Designing an antibody Fv against a Flavobacteriaceae zinc ribbon protein

How can a binder cover a greasy surface while satisfying the polar groups scattered around it? That is the problem at this site on a putative zinc ribbon domain-containing protein from Flavobacteriaceae, where methionines and aromatic rings lie among lysines, glutamines and acidic residues. Burying nonpolar side chains generally pays, but polar groups that lose their water need new partners.

The target sequence: METIRTSKFCQSCGMPMKKDPQHGGLNKDGTKSADYCSYCYVNGEFTFKGNAKEMQAFCKEKMIEQGSSKFLAWLFTRSIPWLSRWRTKGK

The starting Fv: VH: QVQLQESGPGLVKPSETLSLTCTVSGGSISGAALSWIRQPPGKGLEWIGYIINGESTNYNPSLKSRVTISVDTSKKQFSLKLSSVTAADTAVYYCARDTPLAFLGVSDIWGQGTMVTVSS VL: QSALTQPASVSGSPGQSITISCTGTSSDVDDDYSVSWYQQHPGKAPKFMIYDDDTRASGVSNRFSGSKSGNTASLTISGLQAEDEADYYCSSYVSSDNAAFGGGTKLTVL

Modelled complex:
């Protein structure tokens, strides 16, 4: 059986896809991305151009700005390098 | 540490354009939704609109024909223009930054608000 | 147009628990949309209390808790204190990716 699935988390920044106000980033053809949130993905392009370590640092910094402790920001951003955007280079 | 501050004229004449700027200090406006909200005196909060990544806008349908939100990333600023104002547009205007948090959700930080009066 | 409905007022005595509801349509407030809660004292800017349905913002007392079931979000304040007397607003993204606020609830501490 073939099913269409939306990722639970943005595969670029890790935010929950169901919490995206626009329900997915915008593909070049105007459809919604199943894998990337609207904060990360516009017109088929990533808004963040850095590497996985830079994304991890960026997300940690934003979590601290929003009031998370340094420990929790580190804890929740540990998984970012394993998101599919950052692991697909070997394919 | 991150602070948002609204600025602009406190008095606007009917039929003119209300223009406000929000300046973000101590943080980034990248990767965020940048919003404007207002509150008429003695009334509730009303969402005006937001812009994500300087490109993707969504405006309150009741205001959409009169609203423009724009971003100046080099100055860490975003702006509201509301055209053809009337006394009904008198309110405290707030800016806000909405930021995705990895694996948690979306969280925001608000400015302190600025009163705008529409009066002849 | 917002479809988020809050009671106009609620009241409670010091030490009690109270709950403020925020109800939307089936497409507005459900498992697919995050609800936030704001506290506003007279003459002050709104204070961000709860985001993502149930997560307290930094510095918010654990007396404040959020929950969501079906199309209804709830803010519960336990151990009610005089300083909790304020207006409370829910907010959510709603259909067509619009944002909306509830009409607000005035909490009176008796």
């Amino acid at each position: 059986m073939e099913t269409i699935r939306t990722s639970k988390f943005c595969q670029s920044c890790g935010m929950p896809m169901k919490k995206d106000p626009q329900h997915g980033g915008l593909n070049k053809d105007g459809t919604k991305s199943a894998d990337y949130c609207s904060y990360c993905y516009v017109n088929g392009e990533f808004t963040f151009k850095g590497n996985a370590k830079e994304m991890q640092a960026f997300c940690k910094e934003k979590m601290i700005e929003q009031g998370s402790s340094k420990f929790l920001a580190w804890l929740f951003t540990r998984s970012i390098p394993w998101l599919s955007r950052w692991r697909t280079k070997g394919k | 540490q991150v602070q948002l501050q609204e600025s602009g004229p406190g008095l606007v004449k009917p039929s003119e354009t209300l223009s406000l700027t929000c300046t973000v200090s101590g943080g980034s406006i990248s990767g965020a939704a940048l919003s404007w909200i207002r509150q008429p005196p003695g009334k509730g909060l009303e969402w005006i609109g937001y812009i994500i990544n300087g490109e993707s806008t969504n405006y309150n349908p009741s205001l959409k024909s009169r609203v423009t939100i724009s971003v100046d990333t080099s100055k860490k600023q975003f702006s509201l223009k509301l055209s053809s104002v009337t006394a009904a547009d008198t309110a405290v205007y707030y800016c806000a930054r909405d930021t995705p948090l990895a694996f948690l959700g979306v969280s925001d930080i608000w400015g302190q608000g600025t009163m705008v009066t529409v009066s002849s | 147009q917002s479809a988020l409905t809050q009671p106009a007022s609620v009241s409670g005595s010091p030490g009690q628990s109270i709950t403020i509801s925020c109800t939307g349509t089936s497409s507005d407030v459900d498992d697919d949309y995050s609800v936030s809660w704001y506290q506003q004292h007279p003459g002050k800017a709104p204070k961000f209390m709860i985001y993502d349905d149930d997560t307290r913002a930094s510095g918010v007392s654990n007396r404040f808790s959020g929950s969501k079931s079906g199309n209804t979000a709830s803010l519960t304040i336990s151990g009610l204190q005089a300083e909790d007397e304020a207006d409370y607003y829910c907010s959510s993204y709603v259909s067509s990716d619009n944002a909306a606020f509830g009409g607000g609830t005035k909490l009176t501490v008796l």

All structures and binding effects described here come from calculation, and only experiments could confirm them. Numbering is sequential along each chain and follows no antibody scheme. Binder residues are marked heavy-chain or light-chain. Each mutant is built on and compared with the incumbent, the best design so far, which is initially the starting Fv.

Problem: What do heavy-chain Ile52Asn and Leu104Phe do together?

Solution: Predicted binding is greatly reduced, and neither edit is kept. In the incumbent, heavy-chain Ile52 in CDR-H2 rests against target Gln22, Ser38 and Tyr39, while heavy-chain Leu104 in CDR-H3 meets target Met63 and Phe76. The mutant cannot be placed reliably, so added polarity at the first position and crowding at the second are only possible explanations.

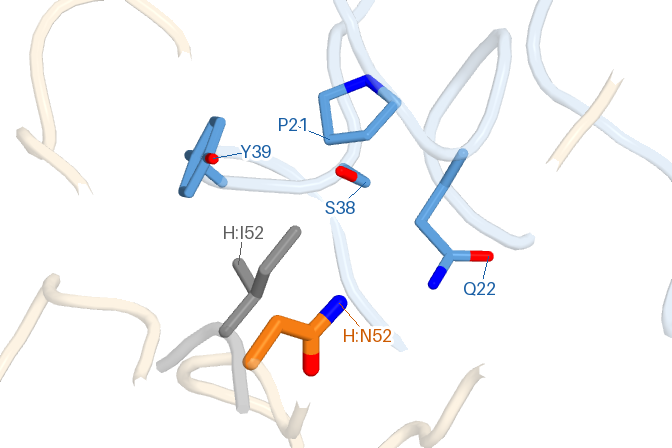
Heavy-chain Ile52Asn, with the old side chain gray, the new one orange, and target Pro21, Gln22, Ser38 and Tyr39 blue. Here and below, any dashes link polar atoms that lie close in one sampled model; some don't hold up in repeat predictions, and the text doesn't count them.

Problem: How does a mutant with heavy-chain Ser28Arg and Leu101Tyr fare?

Solution: It scores far below the incumbent and is dropped. Heavy-chain Ser28 in CDR-H1 only grazes target Glu65, whereas heavy-chain Leu101 in CDR-H3 lies against target Met63 and Gln66. With no dependable model of the mutant, the contacts cannot explain the loss.

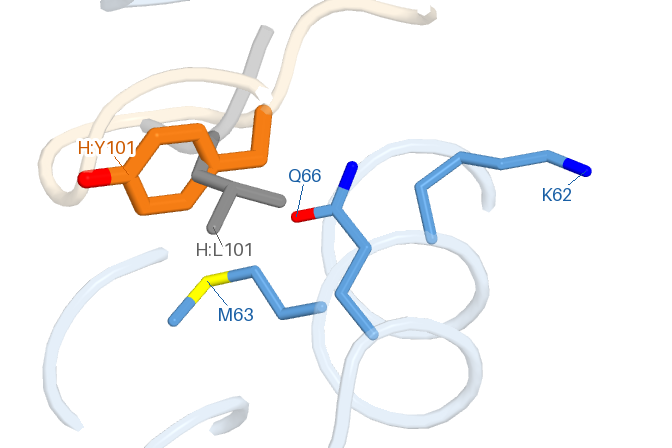
Heavy-chain Leu101Tyr beside target Lys62, Met63 and Gln66.

Problem: What follows from pairing heavy-chain Ile52Asn with light-chain Asp31Ala?

Solution: The mutant is expected to be a much weaker binder, so the incumbent stands. Light-chain Asp31 in CDR-L1 originally makes a backbone hydrogen bond to target Lys18, and the new contacts are uncertain. A second loss involving heavy-chain Ile52Asn suggests that a nonpolar side chain better suits the surface around target Tyr39, although the edit is never tested alone.

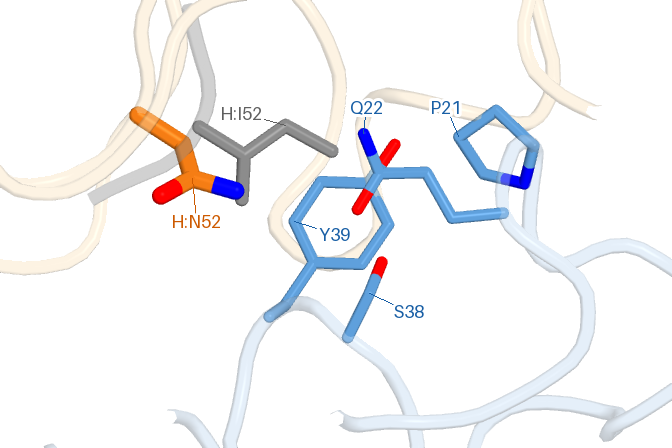
Heavy-chain Ile52Asn overlaid on the incumbent's pose, near target Gln22, Ser38 and Tyr39.

Problem: What is the effect of heavy-chain Ser30Arg with Ala102Glu?

Solution: The pair is predicted to be strongly deleterious and is discarded. Heavy-chain Ser30 in CDR-H1 makes a backbone hydrogen bond to target Lys62. Heavy-chain Ala102 in CDR-H3 brushes a largely nonpolar patch that includes target Met15, Met63, Phe76 and Ile80. Burying a carboxylate there would plausibly be costly, but no trustworthy pose confirms this.

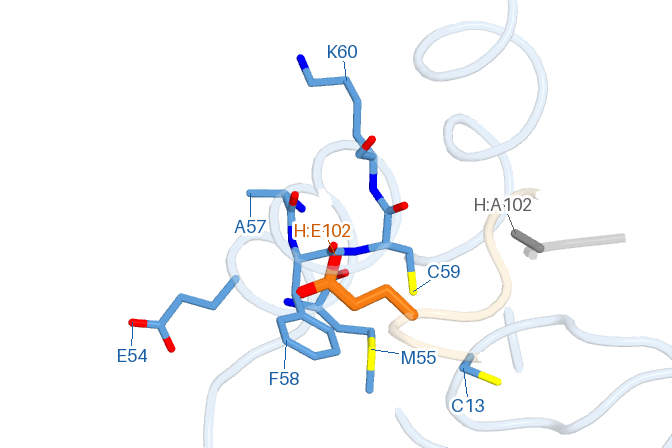
Heavy-chain Ala102Glu overlaid on the incumbent's pose, with target Cys13, Met55, Phe58 and Cys59.

Problem: How do heavy-chain Ile52Leu and Ser56Tyr affect the design?

Solution: Predicted binding is essentially unchanged, and the incumbent stays. In CDR-H2, heavy-chain Leu52 keeps contact with target Tyr39 and trades Gln22 and Ser38 for Thr47. Heavy-chain Tyr56, replacing a serine that hardly reaches target Gln22, lies against target Val42 and Thr47 and hydrogen-bonds to Lys49. The pose shifts, however, and heavy-chain Ala33 and Tyr50 lose their packing, so gains and losses may cancel.

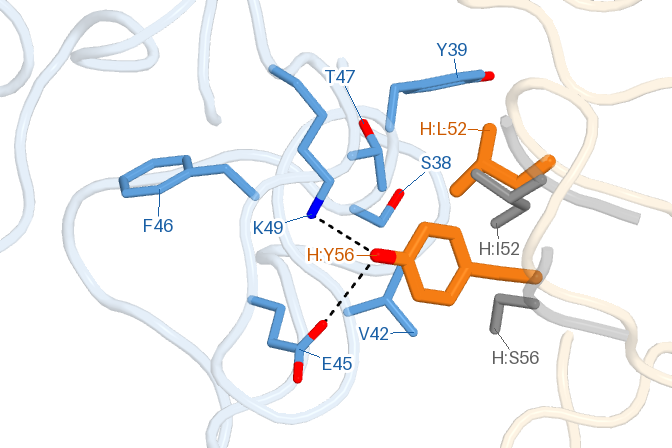
Heavy-chain Ile52Leu and Ser56Tyr near target Tyr39, Val42, Thr47 and Lys49, with the old binder overlaid on the new pose.

Problem: Where does heavy-chain Tyr50Phe with light-chain Tyr93Arg lead?

Solution: The calculation strongly disfavors this mutant, which is set aside. Heavy-chain Tyr50 in CDR-H2 touches target Gln22, and light-chain Tyr93 in CDR-L3 covers target Pro21. Aromatic rings pack well against proline, so arginine may be a poor substitute, though the mutant's placement is unresolved and the lost heavy-chain hydroxyl could also matter.

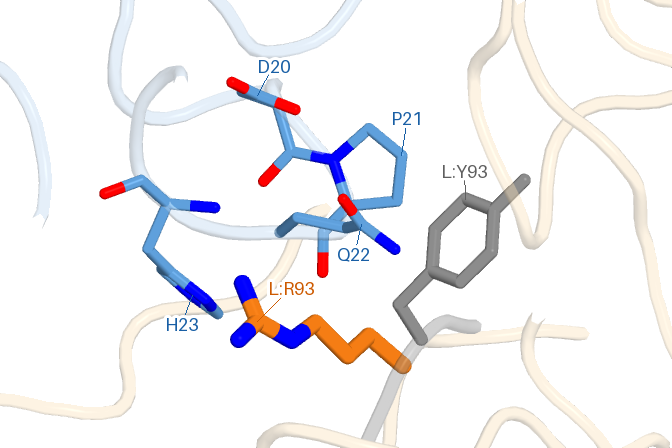
Light-chain Tyr93Arg overlaid on the incumbent's pose, beside target Asp20, Pro21, Gln22 and His23.

Problem: What comes of heavy-chain Ser28Gln and Asp98Leu?

Solution: They are predicted to be roughly neutral and are not retained. Heavy-chain Gln28 reaches target Phe58, while heavy-chain residue 98 in CDR-H3 only skims target Tyr39 as either aspartate or leucine. Heavy-chain Asn53 loses its packing against target Tyr39, perhaps offsetting the new contact.

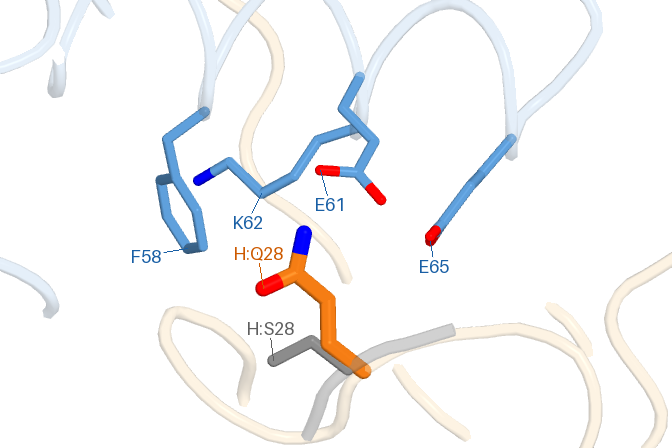
Heavy-chain Ser28Gln with target Phe58, Glu61, Lys62 and Glu65.

Problem: How does the design respond to heavy-chain Pro100Phe and Ala102Leu?

Solution: Predicted binding falls sharply, and both edits are dropped. Heavy-chain Pro100 in CDR-H3 sits against target Met15 and Tyr39, and heavy-chain Ala102 already has close target neighbors. Enlarging both may overfill the space, an inference made without a reliable mutant structure.

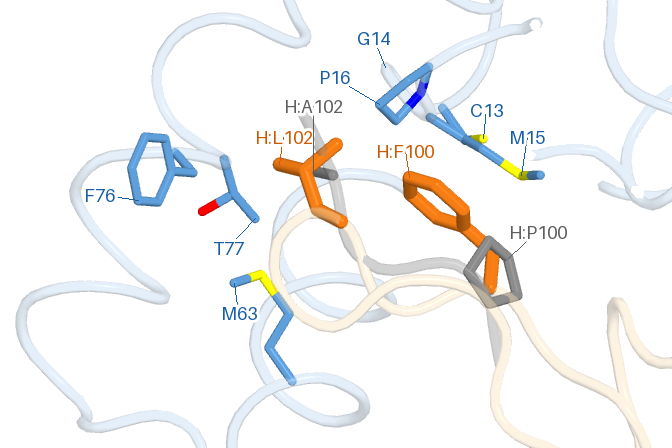
Heavy-chain Ala102Leu and Pro100Phe among target Cys13, Met15, Met63 and Phe76.

Problem: What happens with heavy-chain Ile52Phe and Ala102Pro?

Solution: A much weaker binder is expected, leaving the incumbent in place. The ring might crowd target Ser38 and Tyr39, where isoleucine fits, or proline might distort CDR-H3 beside the nonpolar patch. The modelled complex is too uncertain to decide.

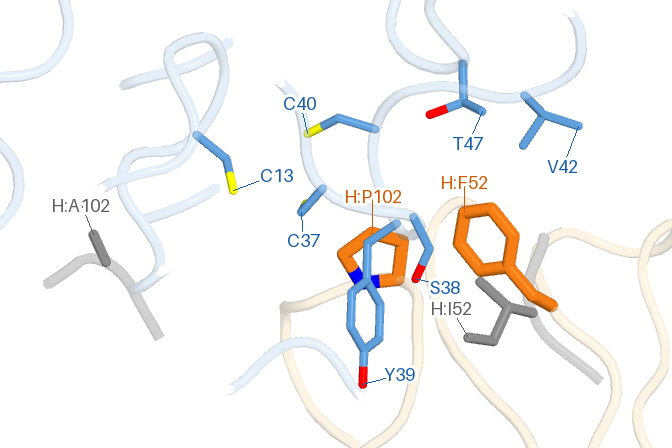
Heavy-chain Ala102Pro and Ile52Phe overlaid on the incumbent's pose, with target Cys13, Ser38, Tyr39 and Val42.

Problem: What do heavy-chain Phe103Pro and Ser107Val bring?

Solution: This mutant scores far below the incumbent and is discarded. In CDR-H3, heavy-chain Phe103 nestles among target Phe9, Gly14, Phe76, Ser79 and Leu83, and its backbone hydrogen-bonds to that of Gly14. Heavy-chain Ser107 makes a backbone hydrogen bond to target Gln66. No convincing pose emerges, but proline, lacking both an aromatic ring and a backbone NH, seems the likelier cause.

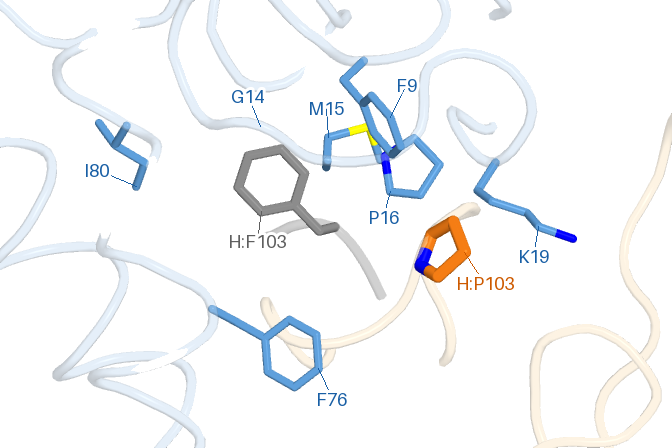
Heavy-chain Phe103Pro overlaid on the incumbent's pose, near target Phe9, Gly14, Phe76 and Ile80.

Problem: What results from heavy-chain Ala33Arg and Leu101Phe?

Solution: The mutant is expected to be a much stronger binder and becomes the incumbent, carrying both edits forward. Heavy-chain Ala33 in CDR-H1 simply touches target Tyr39. Arginine hydrogen-bonds to target Gln22, Ser38 and Tyr39 and lies along Gln22 and Tyr39, so its long stem and polar tip appear to suit this mixed surface. Heavy-chain Phe101 keeps contact with target Gln66 and exchanges Met63 for Lys62.

Nearby, heavy-chain Tyr50 switches from packing against target Gln22 to hydrogen-bonding with it. Heavy-chain Ile52 leaves target Gln22 and Ser38 and, with heavy-chain Ser56, picks up target Val42. The edits arrive together, so neither can take sole credit.

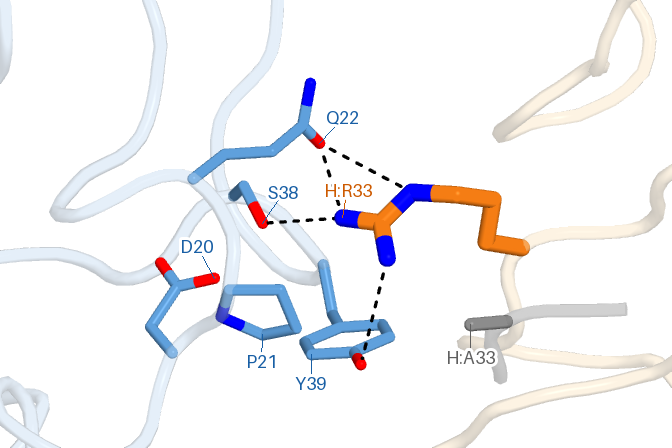
Heavy-chain Ala33Arg with target Gln22, Ser38 and Tyr39.

Problem: How do heavy-chain Ser56Asn and Pro100His fare on this background?

Solution: Predicted binding is improved, and both edits join the incumbent. Heavy-chain Asn56 touches target Val42, as serine does. Heavy-chain His100 preserves proline's contacts with target Met15 and Tyr39, adds Cys13, and makes a backbone hydrogen bond to Lys62. Heavy-chain Phe101, Leu104 and Val106 gain contacts with target Glu65, Gln66 and Tyr39, respectively, although heavy-chain Ser107 loses its bond to target Gln66. A better-seated CDR-H3 is a reasonable explanation, but the two edits are not separated.

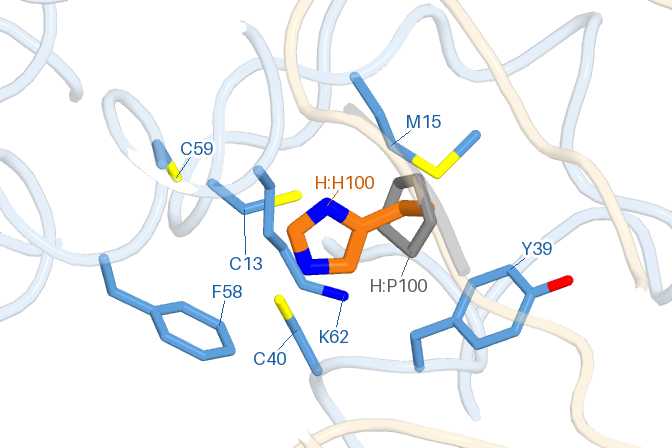
Heavy-chain Pro100His with target Cys13, Met15, Tyr39 and Lys62.

Problem: What is the effect of heavy-chain Val106Pro with light-chain Asp97Arg?

Solution: The pair is strongly disfavored by the calculation and is dropped. Heavy-chain Val106 in CDR-H3 contacts target Met15, Pro21 and Tyr39. Light-chain Asp97 in CDR-L3 touches target Gln22 and forms a salt bridge with Lys32. Reversing the charge could repel that lysine, and proline could strain the loop, but the mutant's contacts cannot be established.

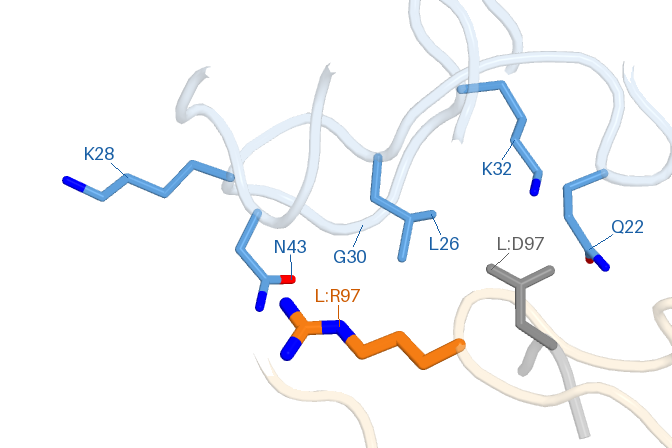
Light-chain Asp97Arg near target Gln22, Lys28 and Lys32.

Problem: What do heavy-chain Gly31Met and Thr99Ile do?

Solution: They are predicted to be highly deleterious, so the incumbent remains. In CDR-H1, heavy-chain Met31 reaches target Phe48, Met55 and Phe58, where glycine merely grazes target Tyr39. In CDR-H3, however, isoleucine loses the hydrogen bond from heavy-chain Thr99 to target Lys62. Light-chain Asp52 also loses its salt bridge to target Lys19, and heavy-chain Phe101 parts from target Glu65. The extra nonpolar contact apparently cannot compensate.

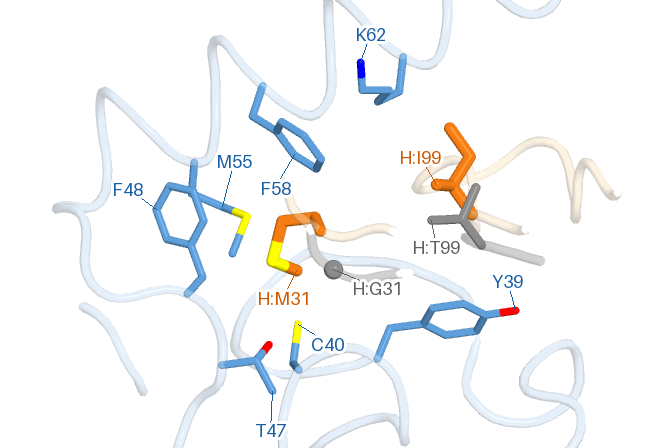
Heavy-chain Gly31Met and Thr99Ile with target Tyr39, Phe48, Met55, Phe58 and Lys62.

Problem: What if heavy-chain Thr99Ile is paired with light-chain Asp31Gly?

Solution: Predicted binding is greatly reduced, and neither edit is kept. Light-chain residue 31 has no persistent target contact before or after. Heavy-chain Ile99 again lacks the bond to target Lys62, and heavy-chain His100, Phe101 and Val106 lose contact with target Cys13, Glu65 and Tyr39, respectively. The threonine may help hold the whole loop in place.

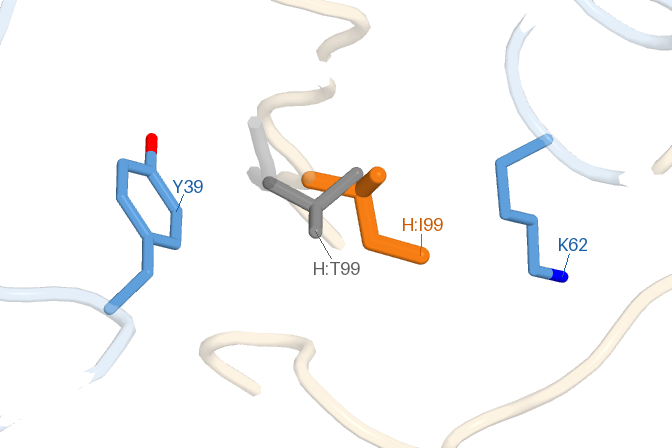
Heavy-chain Thr99Ile beside target Tyr39 and Lys62.

Problem: How does light-chain Asp31Gly behave alongside light-chain Ser34His?

Solution: The mutant scores about level with the incumbent, which is retained. In CDR-L1, light-chain His34 rests on target His23, which serine only brushes. This may balance lost polar links from light-chain Asp32 to target His23 and from light-chain Asp52 and Thr55 to target Lys19. Tolerance of light-chain Asp31Gly here further implicates heavy-chain Thr99Ile in the preceding loss.

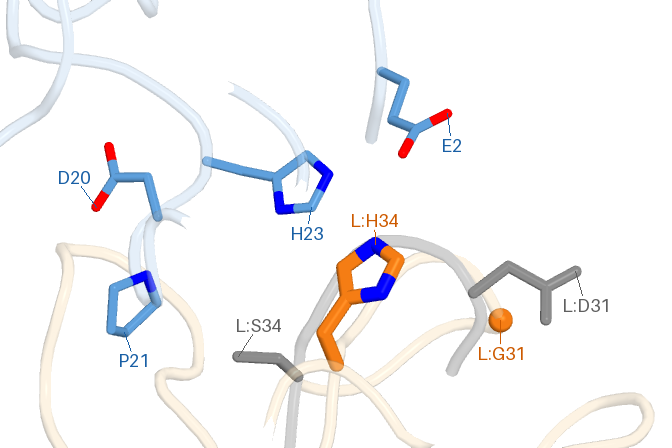
Light-chain Ser34His and Asp31Gly with target Asp20, Pro21 and His23.

Problem: What follows from heavy-chain Tyr50Ile and Arg97Phe?

Solution: The mutant is expected to be a far weaker binder and is set aside. Heavy-chain Tyr50 hydrogen-bonds to target Gln22, and heavy-chain Arg97 in CDR-H3 forms a salt bridge with target Glu65. Neither new side chain can supply those interactions, which may explain the result, though no reliable pose is available.

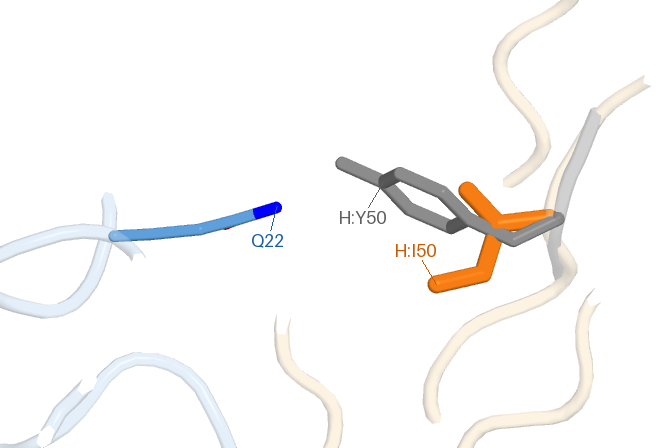
Heavy-chain Tyr50Ile overlaid on the incumbent's pose, beside target Gln22.

The best design overall carries heavy-chain Ala33Arg, Ser56Asn, Pro100His and Leu101Phe. Its interface is modelled with confidence, and it is expected to be a much stronger binder than the starting Fv.

The final sequence: VH: QVQLQESGPGLVKPSETLSLTCTVSGGSISGARLSWIRQPPGKGLEWIGYIINGENTNYNPSLKSRVTISVDTSKKQFSLKLSSVTAADTAVYYCARDTHFAFLGVSDIWGQGTMVTVSS VL: QSALTQPASVSGSPGQSITISCTGTSSDVDDDYSVSWYQQHPGKAPKFMIYDDDTRASGVSNRFSGSKSGNTASLTISGLQAEDEADYYCSSYVSSDNAAFGGGTKLTVL

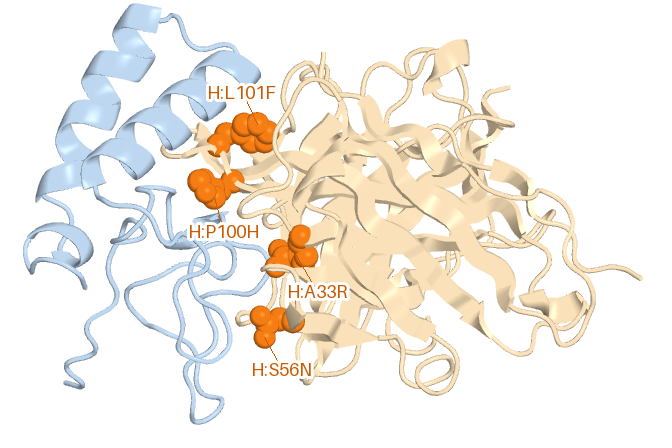
The final complex, with the target pale blue, the binder pale orange, and side chains that differ from the start as orange spheres.

The predictions favor a CDR-H3 that covers the target's nonpolar patch. Heavy-chain Phe103 supplies an aromatic ring among target Phe9, Met63, Phe76 and Ile80, supported by small heavy-chain Ala102 and aliphatic Leu104 and Val106. Heavy-chain His100 lies by target Cys13, Met15 and Tyr39, and heavy-chain Phe101 lays its ring along target Lys62, Glu65 and Gln66.

Around that core, they favor matched polar partners: a long hydrogen-bond donor at heavy-chain 33 for target Gln22, Ser38 and Tyr39, heavy-chain Tyr50 for target Gln22, and heavy-chain Thr99 for target Lys62. Salt bridges join heavy-chain Arg97 to target Glu65 and light-chain Asp97 to target Lys32. An aliphatic side chain appears to suit heavy-chain 52, and an aromatic one light-chain 93, while heavy-chain 56 accepts more variety.

Because every edit comes in a pair, the warnings are inferences. The calculation disfavors mutants that put charge or bulk at heavy-chain 102, introduce proline at heavy-chain 102, 103 or 106, or strip away the polar partners just named. Added contact is not enough to improve predicted binding in the mutants that gain it at the edge of the site while giving up established interactions elsewhere.